Client: The target is a lysozyme inhibitor LprI N-terminal domain-containing protein from Pseudoalteromonadaceae: MIKNNSLTLLCALILLFTENALSMDDCILDDKATTNEAKKYIQCLDRNIANLKRTQKTWINKLNLDLEKIQEDTGNTQLLPIFTRSLTSHTRFLEDSCRWRYLQKMPNATQAAIVYKRCEILLLDQYIATLKQPL

The starting antibody Fv, numbered sequentially along each chain, is: VH: QVQLVQSGAEVKKPGSSVKVSCKASGGYFFLFVFHWVRQAPGQGLEWMGEINVLDDTADYNQRFKGRVTITADESTSTAYMELSSLRSEDTAVYYCARPGGWDFFRELGIWGQGTLVTVSS VL: DIVMTQTPLSLSVTPGQPASISCRSSQSLDSYYRPINLHWYLQKPGQSPQLLIYEISDRASGVPDRFSGSGSGTDFTLKISRVEAEDVGVYYCMQHLDGTITFGQGTKLEIK

Predicted complex (target, then binder):
Amino acid sequence: MIKNNSLTLLCALILLFTENALSMDDCILDDKATTNEAKKYIQCLDRNIANLKRTQKTWINKLNLDLEKIQEDTGNTQLLPIFTRSLTSHTRFLEDSCRWRYLQKMPNATQAAIVYKRCEILLLDQYIATLKQPL
Amino acid sequence: QVQLVQSGAEVKKPGSSVKVSCKASGGYFFLFVFHWVRQAPGQGLEWMGEINVLDDTADYNQRFKGRVTITADESTSTAYMELSSLRSEDTAVYYCARPGGWDFFRELGIWGQGTLVTVSS
Amino acid sequence: DIVMTQTPLSLSVTPGQPASISCRSSQSLDSYYRPINLHWYLQKPGQSPQLLIYEISDRASGVPDRFSGSGSGTDFTLKISRVEAEDVGVYYCMQHLDGTITFGQGTKLEIK
């Protein structure tokens, strides 16, 4: 056994990595796709978004617990509030960043939906990477 | 210029069923979640349920206890709500609605004209 | 289900005067997993409901700037800075958190 605390953390990270890797699809859309192919592509993007949101939630919950303990041990009462604010700020940033990309494709609603969802995947993936940084 | 046009008023007897249609025009039907909301005379708005057309999944208000079925037909761009085992308190105007922007089900910006369903002996 | 409670249920206002409508949820609507899901609707006499304010404070297209929304957590407010005759009707707040939708009871606005 390497370490009691390290083994518990490693198991949690392996679960997150395994779930994320197994669930992430390569979504492909050809330039001359039919409407039905575009629909299936959007469904693929939505599955990936759902998996990223699950991963994000898992890491947020883990960090809330770890940061709560650090806040209790150090007396730094601003730690959890600032972390929580970063989550809210990222959600708003993601929405605004992807909404203008959507709007610039309208009135082609199918293409607008696609660019929004690709943008969402990018920003969720980036945020999850920041959540995974060691404390 | 997106419009939701609903089927006409209906008079039904207690114990029967009603199926109200909602035809969408001017929009990309499969991209939206469609909602059903009813309003009894002199009363407020009551959400009945929704359908995500893309994955063909419906979610319902538990208050209706399996009496409501919501479906969609992509070939006709039409959403349907069927309410069974009708009672006199089901007399109401039934609305369909969808989001006004492509904003993931968060608001109901486009409403149908409403369908009066009267349940009486 | 999340219960949405509006106050007042009826409001009579002299034209040109302000109006304020409160909406309280039975649990917090704050969410860092999704956008804020509190919206306001106006149903004018004999009409379908129409979206007035979305996401607490953003006005729908064509809505005059005398309408404003605010709030967080469990407490939300719709304000009309100067009521006009065309503002009569029933105002509803609505929440869409966790896959269900609930409306407030409605607030009837009348002109004195």

Consultant: Every structure and binding effect discussed here is computed rather than measured.

Client: Is this binder improved by heavy-chain D55Y and W102F?

Consultant: It appears so; predicted binding is far better. In CDR-H2, Asp55 has no steady contact, whereas Tyr55 lies against target Gln43 and Asp46 and hydrogen-bonds to the latter. In CDR-H3, Phe102 still meets target Tyr102, without the backbone hydrogen bond seen with tryptophan. Tyrosine's reach may explain the gain, but neither mutation is tested alone. Both enter the baseline.

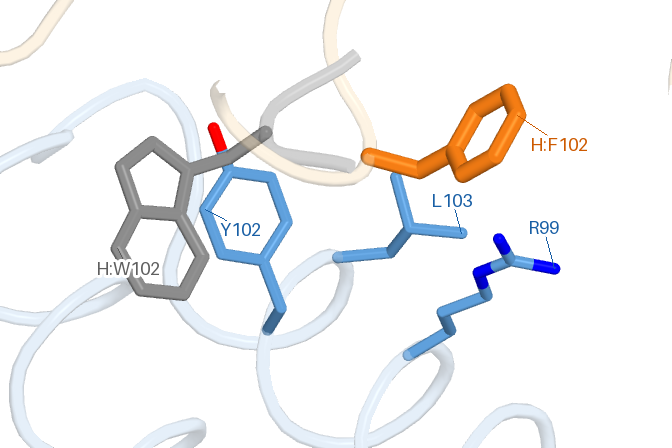
Heavy-chain W102F, with the old side chain overlaid in gray, the new in orange, and target Arg99, Tyr102 and Leu103 in blue. The close-ups each come from a single predicted structure, whose polar contacts are dashed; the description keeps to bonds found in a majority of the models.

Client: Should heavy-chain D103K with light-chain P35H be considered a downgrade from the baseline?

Consultant: Yes, a large predicted downgrade. Asp103 in CDR-H3 only grazes target Arg99, as Pro35 in CDR-L1 does target Glu95. The variant cannot be placed reliably, so its contacts are unknown. Lysine might repel Arg99, or histidine might disturb a loop shaped by proline.

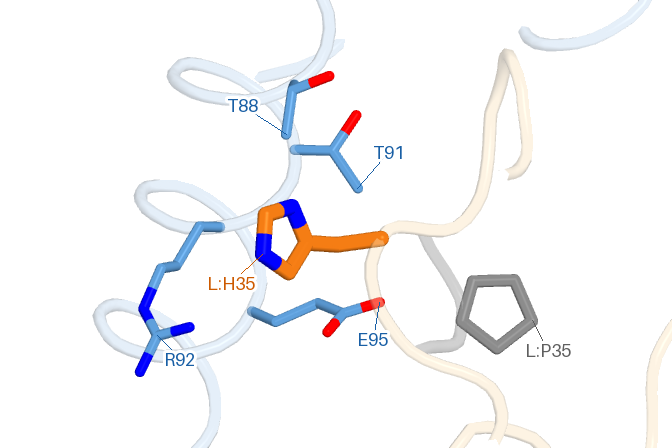
Light-chain P35H overlaid on the baseline pose, with target Thr88, Thr91, Arg92 and Glu95.

Client: With heavy-chain Y55F and light-chain R34Y, does the binder still hold on as well?

Consultant: No, it is predicted to hold on far less well. Phenylalanine lacks the hydroxyl that Tyr55 can offer target Asp46, while Arg34 in CDR-L1 only brushes target Thr91 and Glu95. Losing the hydrogen bond is a plausible cause, but there is no dependable model of this complex, and either mutation could be responsible.

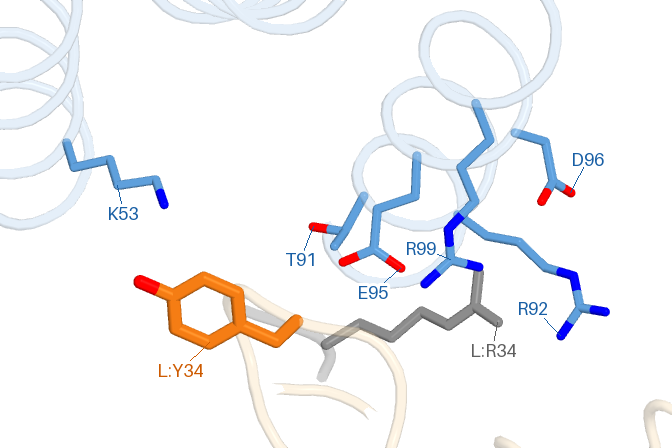
Light-chain R34Y overlaid on the baseline pose, with target Lys53, Thr91 and Glu95.

Client: If we swap in heavy-chain Y28W and R106K, does it hold on any differently?

Consultant: Yes, it is expected to lose hold. Trp28 in CDR-H1 keeps tyrosine's contacts with target Asn108, Ala109 and Thr110 and adds a hydrogen bond to Thr110. Neither residue at CDR-H3 position 106 makes steady contact. Elsewhere, light-chain Tyr32 and Tyr33 lose target Leu87 and Lys57 respectively, which may outweigh the added bond.

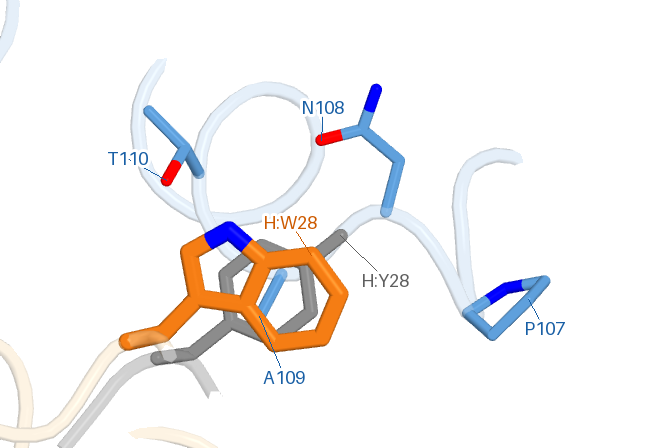
Heavy-chain Y28W beside target Asn108, Ala109 and Thr110.

Client: Is complex formation favored or disfavored by heavy-chain Y28E?

Consultant: Favored, according to the prediction. Glu28 trades the ring's packing along target Asn108 to Thr110 for a hydrogen bond to Thr110. A carboxylate is a good acceptor and may suit this polar spot. The mutation joins the baseline.

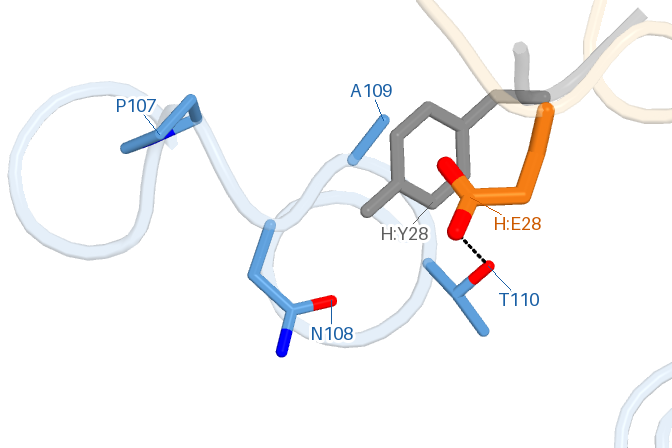
Heavy-chain Y28E beside target Asn108, Ala109 and Thr110.

Client: Is heavy-chain E28R better, worse or the same as the baseline?

Consultant: Far worse in predicted binding. Arginine reverses the charge of the residue that hydrogen-bonds to target Thr110. Positive charge may be unwelcome here, though no trustworthy pose shows why.

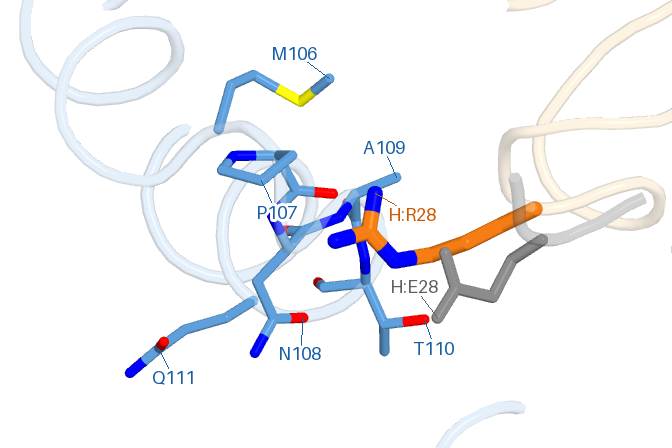
Heavy-chain E28R overlaid on the baseline pose, with target Met106 through Gln111.

Client: Is the binder improved by light-chain Y33E and I36G?

Consultant: It appears so; computed binding improves. In CDR-L1, Tyr33 rests against target Lys57 and Ile60, whereas Glu33 forms a salt bridge with Lys57. Position 36 has no steady contact either way. Neighbors shift too: light-chain Tyr32 exchanges target Thr84 for Ile60, and light-chain Pro35 exchanges target Glu95 for Arg92. Charge pairing and glycine's flexibility could each contribute, and both mutations go into the baseline.

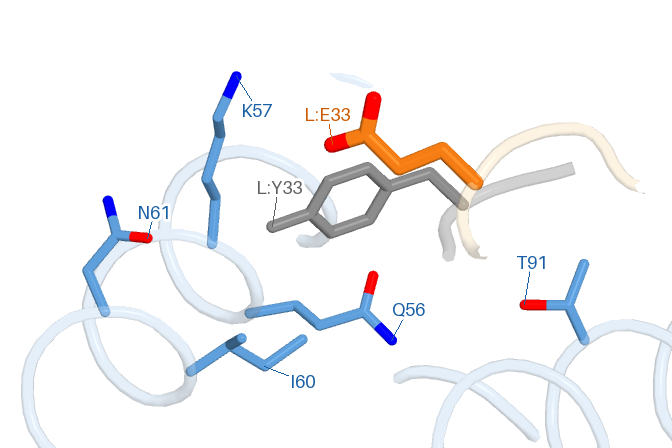
Light-chain Y33E with target Lys57 and Ile60.

Client: Should heavy-chain L31K count as a downgrade?

Consultant: Yes, a severe one in the prediction. Leu31 in CDR-H1 sits against target Ala109, and the variant has no reliable placement. That small nonpolar contact probably cannot repay the cost of stripping water from a charged lysine.

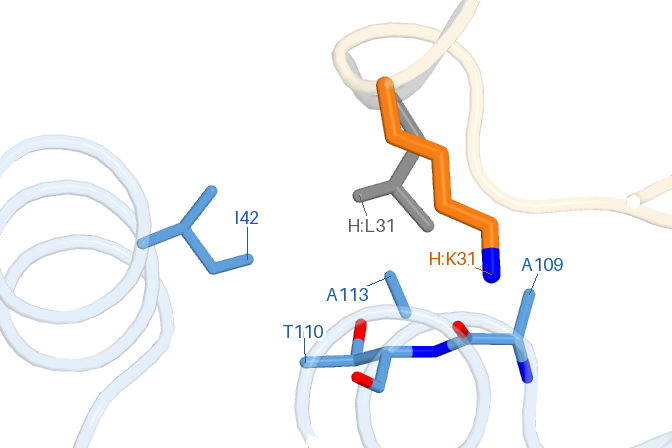
Heavy-chain L31K overlaid on the baseline pose, with target Ile42, Ala109 and Ala113.

Client: With heavy-chain D103G and light-chain Y32W, does it still hold on as well?

Consultant: Yes, about as well, by prediction. Asp103 now only skims target Lys117, and Gly103 only skims target Tyr102. Trp32 retains tyrosine's contacts with target Ile60 and Leu87 and the backbone hydrogen bond to Thr91, while also reaching Gln56 and Thr88. However, heavy-chain Phe104 loses target Arg99. Gains and losses may cancel, and the baseline stays.

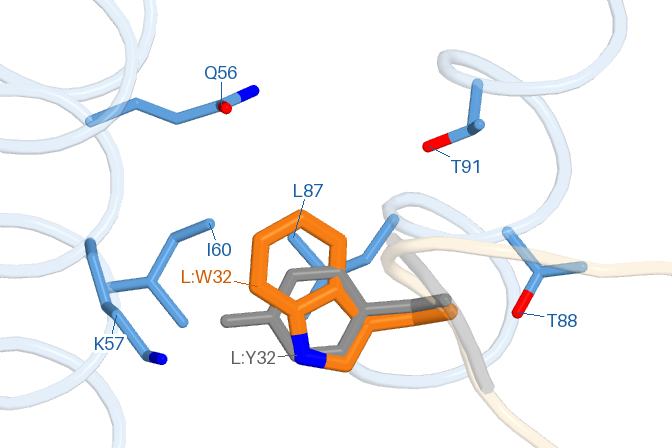
Light-chain Y32W with target Gln56, Ile60, Leu87, Thr88 and Thr91.

Client: If we swap in light-chain E33Y and P35D, does its hold change?

Consultant: Yes, its modelled hold weakens. Tyr33 still touches target Lys57 but gives up the salt bridge. Asp35 gains one with target Arg92, in place of proline's packing against Thr88, Thr91 and Arg92. Light-chain Arg34 also comes near the similarly charged target Lys53. The new charge pair apparently does not cover these costs.

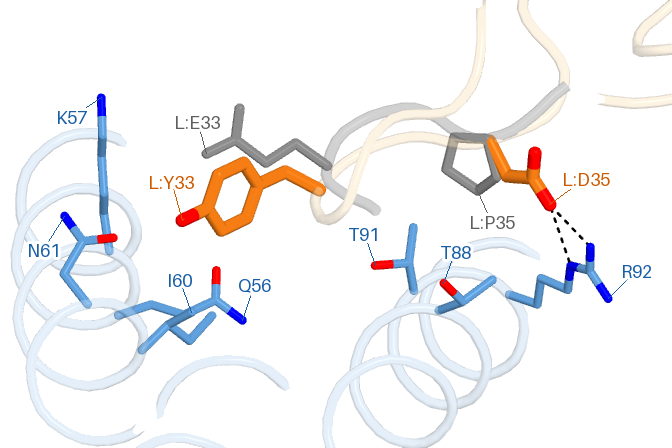
Light-chain P35D and E33Y with target Lys57, Thr88, Thr91 and Arg92.

Client: Is complex formation favored or disfavored by heavy-chain E28Y?

Consultant: Neither; predicted formation is about the same. In this baseline Glu28 makes only glancing contact with target Ala109 and Thr110, while tyrosine lies against both and Asn108. Glutamate's earlier hydrogen bond is no longer evident, so its advantage may depend on the rest of the binder. Glu28 stays.

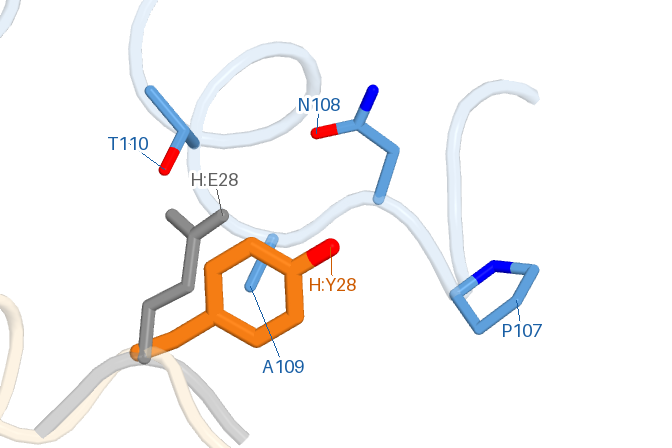
Heavy-chain E28Y beside target Asn108, Ala109 and Thr110.

Client: Is heavy-chain E28K better, worse or the same for binding?

Consultant: Far worse, as computed, and no convincing pose emerges. Glutamate's faint contacts with target Ala109 and Thr110 do not explain so large a drop. Since tyrosine is tolerated while lysine and arginine both fare badly, positive charge is the likely problem.

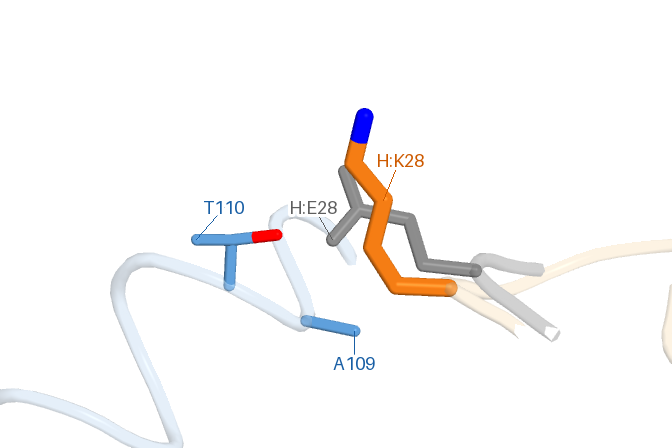
Heavy-chain E28K with target Ala109 and Thr110.

Client: Is the binder improved by heavy-chain L54R with light-chain E33Y?

Consultant: It appears not; predicted binding worsens greatly. Leu54 in CDR-H2 nestles against target Lys39 and Gln43. Arg54 meets target Ile42 and Gln43, with a backbone hydrogen bond to Gln43 and a salt bridge to Asp46, but leaves Lys39 and approaches the positive Lys117. Tyr33 again forfeits the salt bridge to target Lys57. Repulsion and that loss may both matter, and this trial cannot separate them.

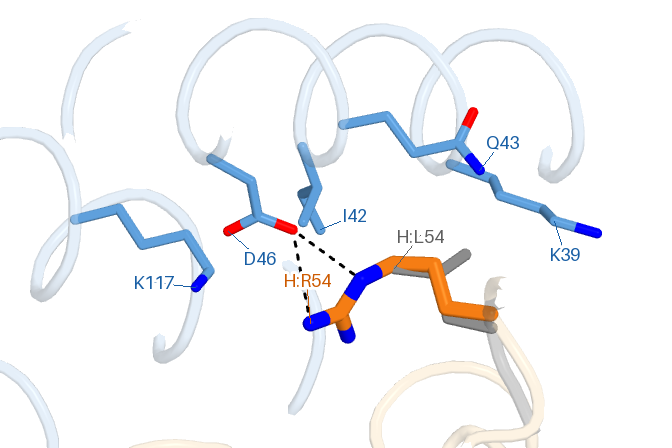
Heavy-chain L54R with target Lys39, Ile42, Gln43, Asp46 and Lys117.

Client: Should heavy-chain G100Y be considered a downgrade from the baseline?

Consultant: No, the prediction is essentially a lateral move. Gly100 in CDR-H3 has no steady contact, and tyrosine scarcely reaches target Tyr102. The ring seems to fit without adding much, and it is not carried forward.

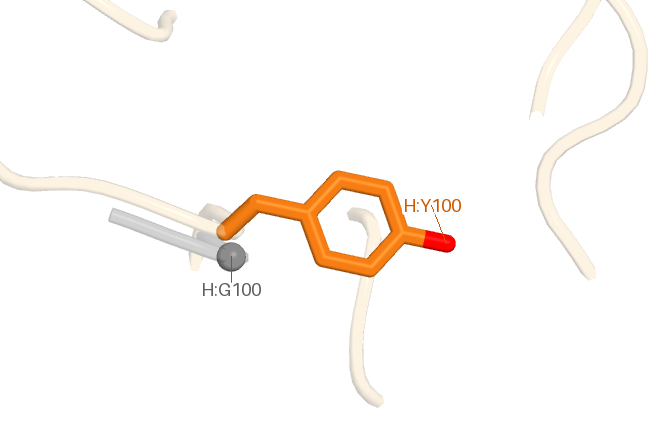
Heavy-chain G100Y, with no target residue close enough to be drawn.

Client: Which design ranks best overall?

Consultant: The one carrying heavy-chain Y28E, D55Y and W102F with light-chain Y33E and I36G, predicted to bind far better than the start: VH: QVQLVQSGAEVKKPGSSVKVSCKASGGEFFLFVFHWVRQAPGQGLEWMGEINVLYDTADYNQRFKGRVTITADESTSTAYMELSSLRSEDTAVYYCARPGGFDFFRELGIWGQGTLVTVSS VL: DIVMTQTPLSLSVTPGQPASISCRSSQSLDSYERPGNLHWYLQKPGQSPQLLIYEISDRASGVPDRFSGSGSGTDFTLKISRVEAEDVGVYYCMQHLDGTITFGQGTKLEIK

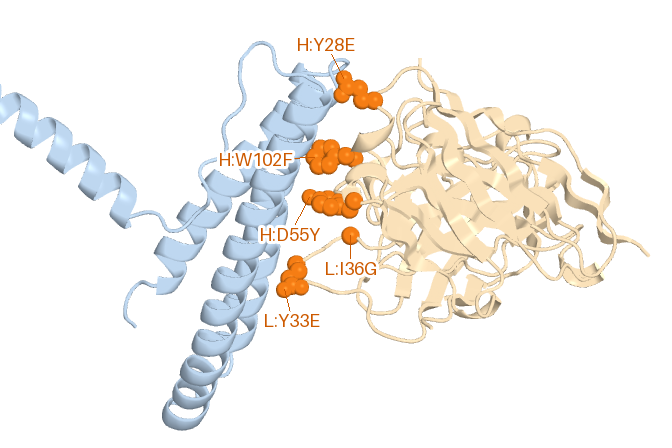
The whole final complex, with the target pale blue, the binder pale orange and side chains that differ from the start as orange spheres.

Client: What does this target want from a binder?

Consultant: The predictions favor mostly aromatic and nonpolar heavy-chain contacts: Phe30 and Leu54 against target Lys39, Leu31 against target Ala109, and Tyr55 hydrogen-bonding to target Asp46. Heavy-chain Phe102, Phe104 and Phe105 together cover the helical surface around target Arg99, Tyr102 and Tyr116. On the light chain, they favor an aromatic ring at 32 for target Ile60 and Leu87, and proline at 35.

Acidic residues meet the target's positive charges: light-chain Glu33 pairs with Lys57, light-chain Glu55 with Arg92 and Arg99, and heavy-chain Glu74 with Lys39, though Glu55 and Glu74 are never varied.

The clearest thing to avoid is positive charge at heavy-chain 28 or 31. It is also suspect at heavy-chain 54 and 103, as is losing the heavy-chain Tyr55 hydroxyl or the light-chain Glu33 charge, but that evidence comes only from paired mutations.